Mutations in a helical minibinder against a bacteriocin immunity protein

A phenylalanine on a target helix, contacted by both helices of the starting binder, was the most distinctive residue of the site. The target was a bacteriocin immunity protein from Lactiplantibacillus fabifermentans, or possibly one domain of it, and the binder was a 63-residue minibinder. All structures and binding outcomes described here were computed, and none came from an assay.

Target sequence: MRSEAKGIVRALYDDLSQAPVAGTADIMEVLGKVMQRLNDPDQSEVKIINRLAGYIAFTVFTNKIRFTKTQNLLVSQLMSAADNGLYQGNYGDKSWF

Starting binder sequence: NSKEIEDMKEFLKIGEERLEDYEKDVEEEEDEEDEEADKELLRNARKFFRKFKKNIEKLEKQQ

Folding the sequences together gives this model.
């Protein structure tokens, strides 16, 4: 499951690069940083994915972002994958990444 | 710490309010394929925030 989350992040980044959506610049930046963090085996994938899912949820609904069908499915899968972390902090803060 | 828990509660409150607004927008969507994708996102987002709320409650009890 966790290795699948990395694939979802890559797929979402790639899809947004090819089919840009208004209001997603900050999400694109965060996705890029997450992909780099997930290449480091010392980084906690669970914590990173939980924070990413929270950040996307906050930003999507705050900025009223309307993804394409494919992007919605990827975001939905990512939120489902963010199942298991008890992590504290400001989930809307881009600088965590 | 208690500041981080307060930030998490604010995040949860905003998220739940925005999900409610998004649900109304989805009800107005007429494209069947887009509606199904929106409903799936809503389902998983609600699940995410329910788990997030439970995690806040656990952290408060550990305080």
């Amino acid at each position: 499951m966790r290795s699948e989350a990395k694939g979802i992040v890559r797929a979402l980044y790639d899809d947004l690069s090819q089919a840009p959506v208004a209001g997603t610049a900050d999400i694109m930046e965060v996705l890029g940083k997450v992909m780099q963090r997930l290449n480091d085996p010392d980084q906690s994938e669970v914590k990173i994915i939980n924070r990413l899912a929270g950040y996307i949820a906050f930003t999507v609904f705050t900025n009223k972002i309307r993804f394409t069908k494919t992007q919605n499915l990827l975001v939905s899968q990512l939120m489902s994958a963010a199942d298991n972390g008890l992590y504290q902090g400001n989930y809307g803060d881009k600088s965590w990444f | 710490n208690s500041k981080e828990i307060e930030d998490m509660k604010e995040f949860l409150k905003i998220g739940e309010e925005r999900l409610e607004d998004y649900e109304k927008d989805v009800e107005e969507e007429e494209d069947e394929e887009d509606e199904e994708a929106d409903k799936e996102l809503l389902r998983n987002a609600r699940k995410f925030f329910r788990k997030f709320k439970k995690n806040i409650e656990k952290l408060e009890k550990q305080q």

In the starting model, this phenylalanine, target Phe61, met binder Arg18, Leu19 and Tyr22 from helix 1 and Ala45 from helix 2. Binder Phe11 lay against target Phe58 and Tyr91, while acidic binder residues paired with target Arg66 and Lys69. Each candidate carried mutations in the binder and was compared with the parent, the best design at that point.

The first candidate, Tyr22Leu, replaced a helix 1 tyrosine that rested on target Phe61. It was predicted to destabilize the complex, and the starting design remained the parent. The mutant could not be placed reliably on the target, so its contacts were unknown. Leucine may have lacked the reach and flat aromatic surface needed here.

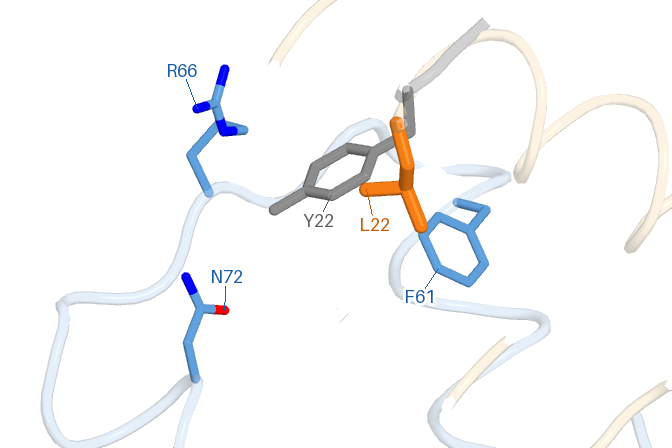
Tyr22Leu is overlaid on the parent's pose, with the old side chain in gray, the new one in orange and target Phe61, Arg66 and Asn72 in blue. These views use one predicted model apiece and draw its polar contacts as dashes; a bond that most other predictions lack is treated as absent in the text.

Asp7Thr/Ala37Glu changed a helix 1 aspartate that grazed target Asn90 and a helix 2 alanine that lay against target Lys69. The prediction was a less stable complex, and the pair was dropped. Again no dependable binding geometry emerged. Although a glutamate near a lysine could in principle form a salt bridge, neither mutation's effect could be separated from the other's.

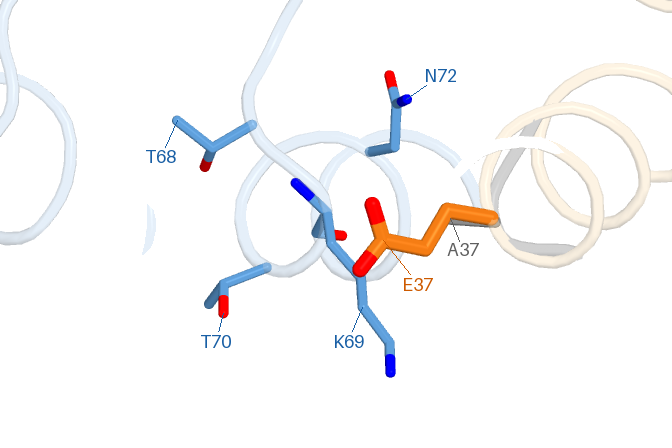
Ala37Glu is superimposed on the parent's pose beside target Thr68, Lys69, Thr70 and Asn72.

Gly15Thr/Asp34Gln altered a helix 1 glycine with no persistent target contact and a helix 2 aspartate that only brushed target Lys69. Together they were predicted to stabilize the complex greatly, and this candidate became the parent. Binder Thr15 now sat against target Phe58, and binder Gln34 hydrogen-bonded to the backbone of target Phe67. Helix 1 also gained contacts with target Val60, Thr62 and Gly89, while helix 2 lost some with target Ser76. Threonine plausibly filled space that glycine left empty, and glutamine, unlike aspartate, can donate a hydrogen bond to a backbone carbonyl. Either or both could have produced the gain.

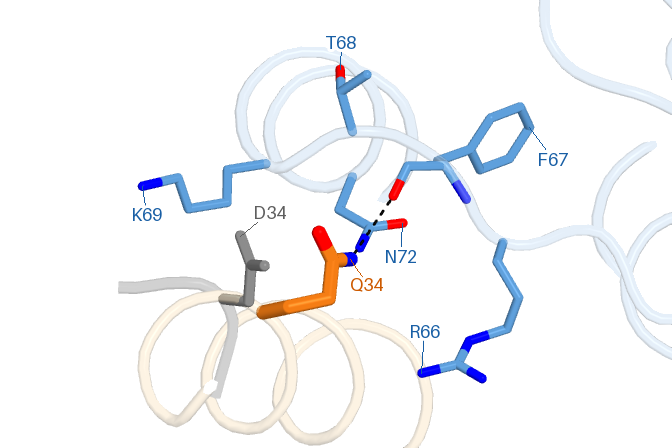
Asp34Gln is shown with target Arg66, Phe67, Thr68, Lys69 and Asn72.

Ala45Tyr enlarged a helix 2 residue that touched target Phe61 and Met79. The mutation was predicted to destabilize the complex and was not kept. The tyrosine retained those neighbors and reached target Ala57, but binder Met8 lost target Gln88 and Gly89, and binder Thr15 moved from target Phe58 to Phe61. These changes suggested that a large ring at this central position displaced helix 1.

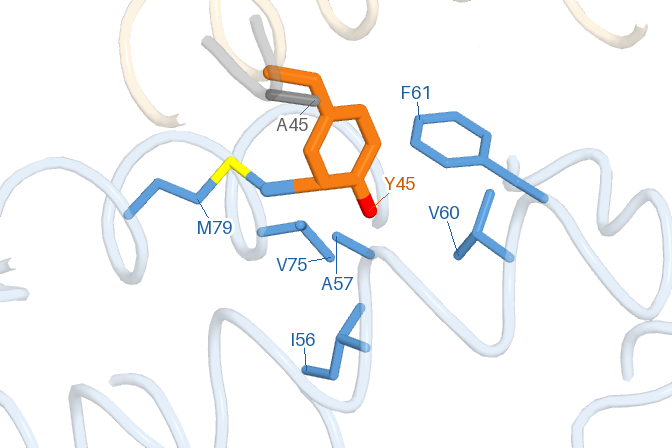
Ala45Tyr appears among target Ala57, Val60, Phe61, Val75 and Met79.

Lys47Asn removed a helix 2 lysine that formed a salt bridge with target Asp83. Predicted stability was essentially unchanged, so the parent was retained. The asparagine made no lasting contact with the target. The salt bridge probably contributed little, as is common when water competes for both charges.

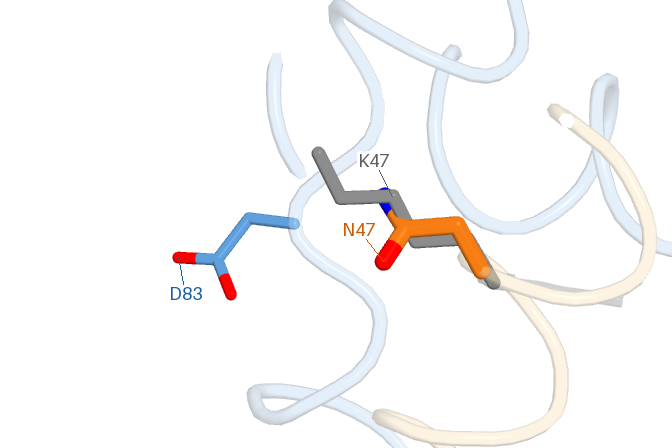
Lys47Asn is shown with target Asp83.

Thr15Lys/Asn44Tyr replaced the helix 1 threonine on target Phe58 and a helix 2 asparagine that touched target Ser76 and Met79 and hydrogen-bonded to Ser80. A large destabilization was predicted, and both mutations were discarded. Binder Lys15 still met target Phe58 and added a hydrogen bond to Thr62, whereas binder Tyr44 lay on target Met79 and Ser80 without the former hydrogen bond. Binder Met8, Leu41 and Ala45 all lost contacts. Added bulk at either position, or a charge beside target Phe58, may have disturbed the fit.

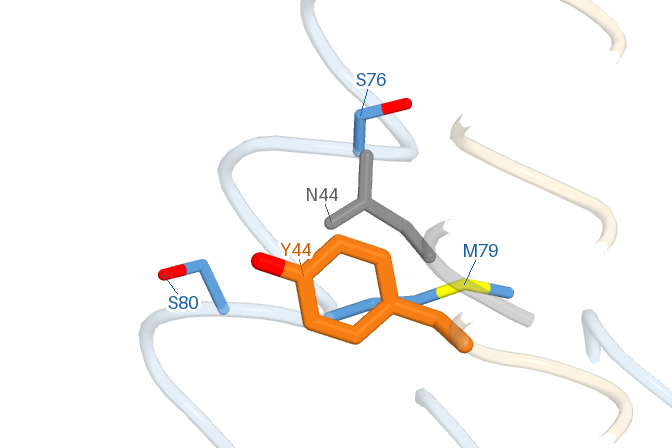
Asn44Tyr is drawn alongside target Ser76, Met79 and Ser80.

Arg18Ala shortened a helix 1 side chain that lay across target Phe61 and Thr62. This single mutation was predicted to stabilize the complex strongly and was carried into the new parent. Alanine touched the same target residues. Farther away, binder Asn55 gained hydrogen bonds to the backbone of target Leu86 and Tyr87, while the salt bridge from binder Lys47 was among the contacts lost. A methyl group apparently sufficed here, perhaps because it avoided the cost of confining a long, charged side chain and shielding it from water.

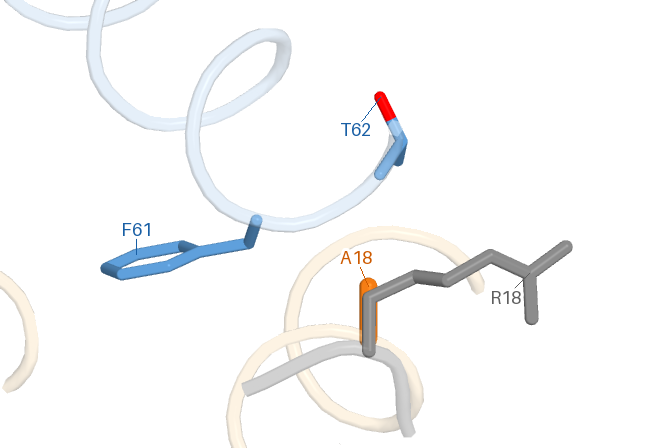
Arg18Ala is shown next to target Phe61 and Thr62.

Phe11Tyr/Phe52Val changed an aromatic residue on each helix. Binder Phe11 had contacted target Phe58, Tyr91 and Gly92, and binder Phe52 had contacted target Tyr87 and Tyr91. The pair was predicted to destabilize the complex, leaving the parent in place. The new tyrosine kept its predecessor's partners and added target Asn90 and a backbone hydrogen bond with Tyr91, but the valine touched only target Gln88. Lost aromatic packing at binder position 52 was a plausible cause, though it was not tested alone.

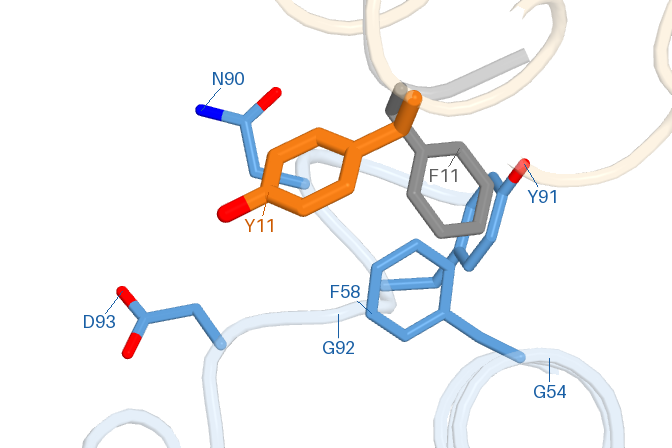
Phe11Tyr is drawn with target Gly54, Phe58, Asn90, Tyr91 and Gly92.

Lys51Pro replaced a helix 2 lysine that formed a salt bridge with target Asp83 and leaned on Tyr87. The complex was predicted to be destabilized, and the mutation was set aside. Proline touched only target Asn84, and binder Met8 and Phe11 lost contacts with the target loop from Gln88 to Gly92. Because proline lacks the backbone amide hydrogen used in a helix, distortion of helix 2 may have added to the loss of the lysine's interactions.

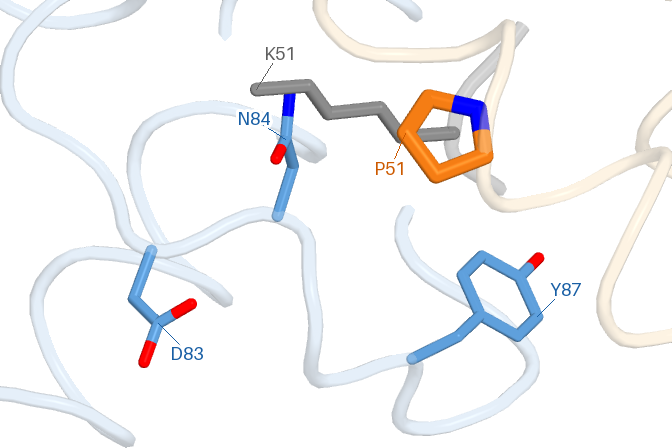
Lys51Pro appears beside target Asp83, Asn84 and Tyr87.

Asp38Glu/Asn44Lys lengthened two side chains on helix 2. In the parent, the aspartate paired with target Arg66 and hydrogen-bonded to Asn72, while the asparagine hydrogen-bonded to target Ser76 and touched Met79. The combination was predicted to stabilize the complex and became the parent. Binder Glu38 kept the salt bridge but not the hydrogen bond. Binder Lys44 lay along target Ser76 and Met79 and hydrogen-bonded to Ser80, and binder Leu41 gained a backbone hydrogen bond with target Ser76. Lysine's nonpolar stem and polar tip may have suited this mixed surface, although its share of the gain was not isolated.

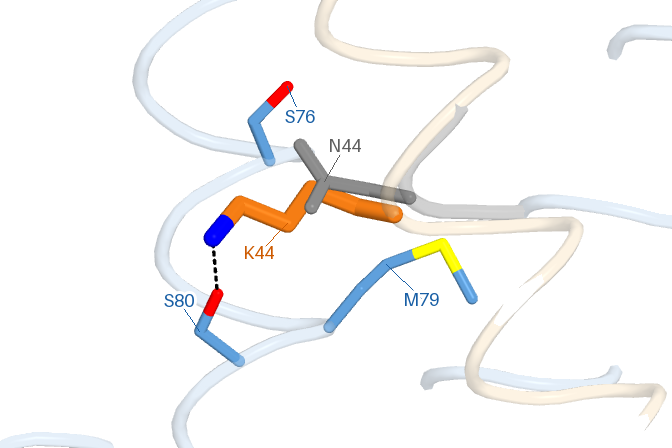
Asn44Lys is shown with target Ser76, Met79 and Ser80.

Leu19Tyr placed an aromatic ring where a helix 1 leucine touched target Phe61. It was predicted neither to stabilize nor to destabilize the complex appreciably, and leucine was kept. The tyrosine still met target Phe61, as binder Phe49 now did, while binder Glu33 and Gln34 lost packing against target Lys69. The ring seemed to offer no net advantage over leucine.

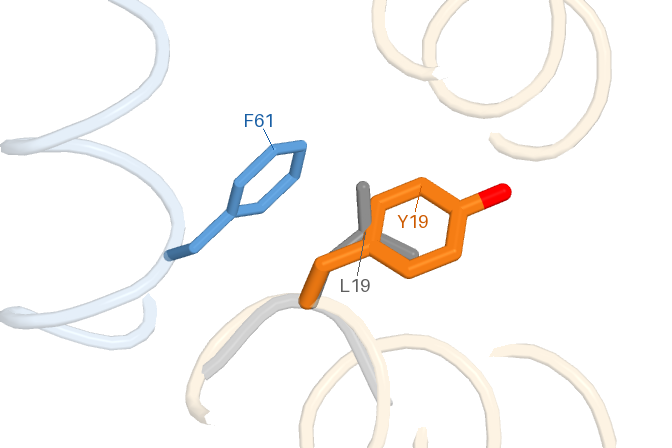
Leu19Tyr is drawn beside target Phe61.

Glu4Lys/Gln34Asp reversed a helix 1 charge at the fringe of target Gln88 and Gly89 and replaced the helix 2 glutamine that hydrogen-bonded to the backbone of target Phe67 and Lys69. Destabilization was predicted, and the parent stood. Binder Lys4 gained a hydrogen bond to the backbone of target Gln88, but binder Asp34 scarcely reached target Lys69 and made none of the glutamine's hydrogen bonds. Their loss was a likely contributor, though an effect of the charge reversal could not be excluded.

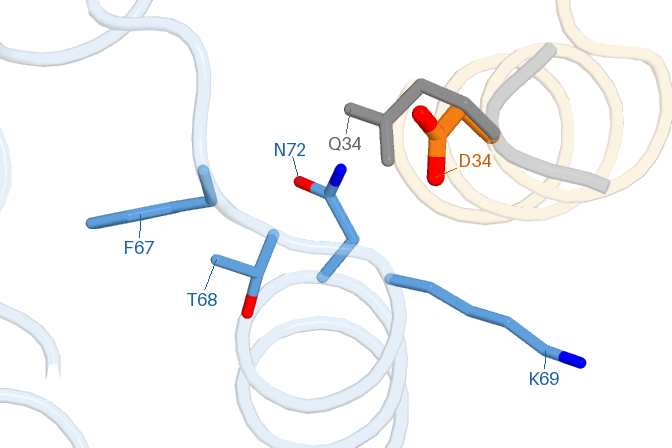
Gln34Asp appears with target Phe67, Thr68, Lys69 and Asn72.

Ala18Asn introduced an amide where the helix 1 alanine touched target Phe61 and Thr62. The complex was predicted to be about as stable as before, and alanine stayed. Asparagine maintained contact with target Phe61 and hydrogen-bonded to Thr62. The position thus appeared to tolerate a fairly small, neutral polar residue, with no evident benefit from the extra bond.

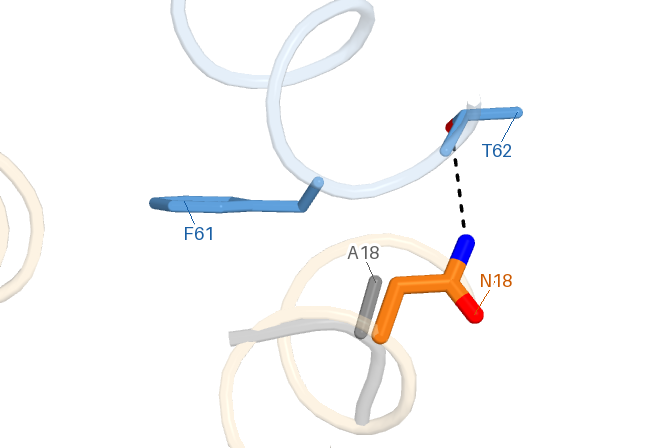
Ala18Asn is shown beside target Phe61 and Thr62.

Phe11Tyr/Leu41Phe modified the helix 1 ring on target Phe58, Tyr91 and Gly92, along with a helix 2 leucine that touched target Val75 and made a backbone hydrogen bond with Ser76. Predicted stability hardly moved, and neither mutation was adopted. Binder Tyr11 added a hydrogen bond to the backbone of target Gly54, and binder Phe41 extended to target Ala57, Val60, Phe61 and Met79. These added contacts did not explain the neutral outcome. Small losses at binder Gln34 and Ala45 may have offset them, or the mutations may have had opposing effects.

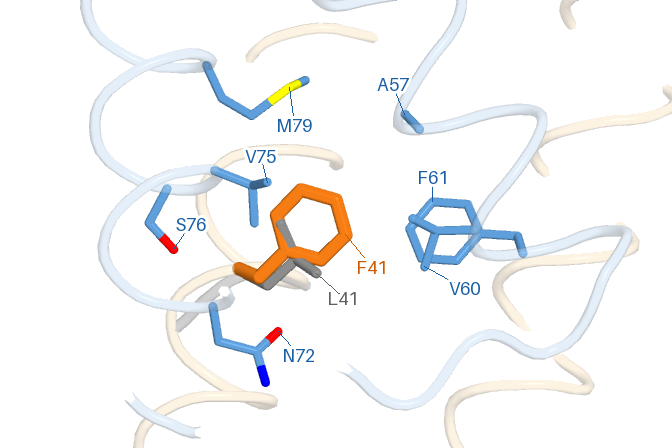
Leu41Phe is drawn among target Ala57, Val60, Phe61, Val75, Ser76 and Met79.

Leu19Phe/Leu59Trp replaced a helix 1 leucine on target Phe61 and a helix 2 leucine on target Gln88. This candidate was predicted to destabilize the complex and was not carried forward. The phenylalanine stayed on target Phe61, but the tryptophan found no consistent partner, and binder Met8, Thr15 and Ala45 lost contacts. Since tyrosine had been tolerated at binder position 19, the bulky tryptophan was the likelier cause, although this remained an inference.

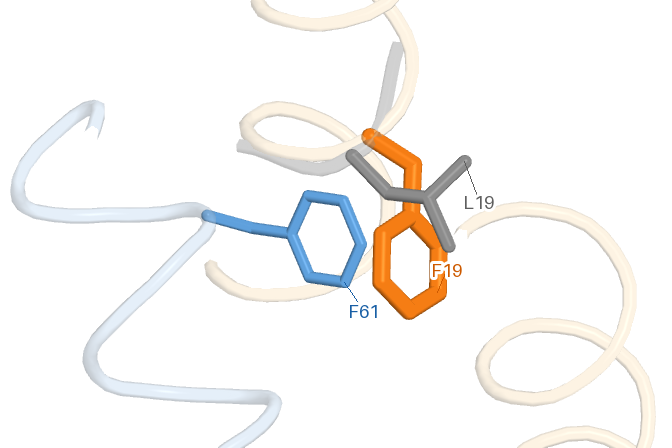
Leu19Phe is shown with target Phe61.

Ala18Arg/Glu38Asp restored starting residues in place of the helix 1 alanine on target Phe61 and Thr62 and the helix 2 glutamate paired with target Arg66. The reversions were predicted to destabilize the complex severely, and the parent was kept. The arginine gained a hydrogen bond to target Thr62 and the aspartate one to target Asn72, while binder Leu41 lost its backbone bond with target Ser76. Contacts alone did not account for so large an effect. The earlier Arg18Ala result suggested that arginine's length or charge carried much of the cost.

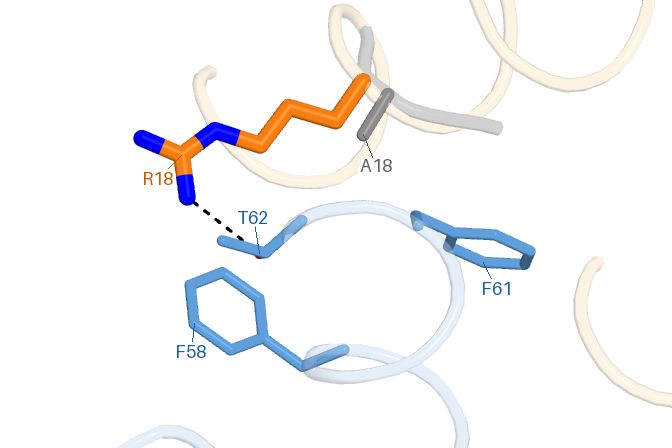
Ala18Arg appears with target Phe58, Phe61 and Thr62.

Gln34Asp/Lys44Asn reverted two helix 2 residues: the glutamine bonded to the backbone of target Phe67 and Lys69, and the lysine spanning target Ser76, Met79 and Ser80. A destabilized complex was predicted, so the parent did not change. The aspartate made only marginal contact with target Lys69, and the asparagine retained only target Met79. Both shorter side chains seemed to engage their polar partners poorly, but their separate contributions were unresolved.

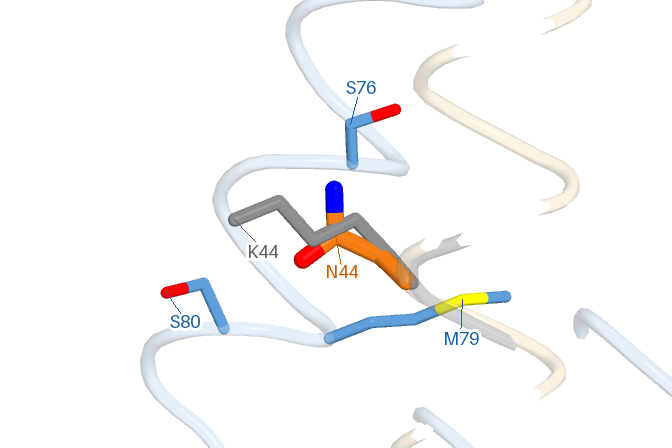
Lys44Asn is drawn next to target Ser76, Met79 and Ser80.

The best design overall carried Gly15Thr/Arg18Ala/Asp34Gln/Asp38Glu/Asn44Lys. It was predicted to form a far more stable complex than the starting binder, and its interface was modelled with confidence.

Final binder sequence: NSKEIEDMKEFLKITEEALEDYEKDVEEEEDEEQEEAEKELLRKARKFFRKFKKNIEKLEKQQ

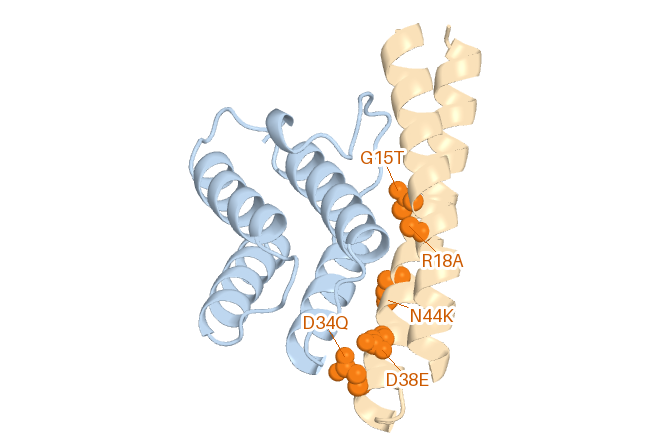
The whole final complex is shown with the target in pale blue, the binder in pale orange and the side chains that differ from the start as orange spheres.

Taken together, the predictions favored a closely fitted, largely nonpolar surface around target Phe61. The binder supplied it with Tyr22, leucines at positions 19 and 42, a small Ala45, and a short, neutral residue such as alanine or asparagine at position 18. Binder Phe11 and Thr15 covered target Phe58, binder Phe11 and Phe52 met target Tyr91, and binder Phe48 lay over target Ala53 and Gly54. Among the polar positions, the favored designs combined Gln34 for the backbone of target Phe67 and Lys69, Glu38 for target Arg66, and Lys44 for target Ser76, Met79 and Ser80, although these residues and Thr15 were only tested in paired mutations.

The predictions disfavored arginine at binder position 18, leucine at 22, tyrosine at 45 and proline at 51. With less certainty, because they came in pairs, they also argued against lysine at 15 with tyrosine at 44, threonine at 7 with glutamate at 37, aspartate at 34, valine at 52 and tryptophan at 59. Overall, they favored side chains matched in size and charge to the local target surface, and an added contact or hydrogen bond was not by itself a sign of greater predicted stability.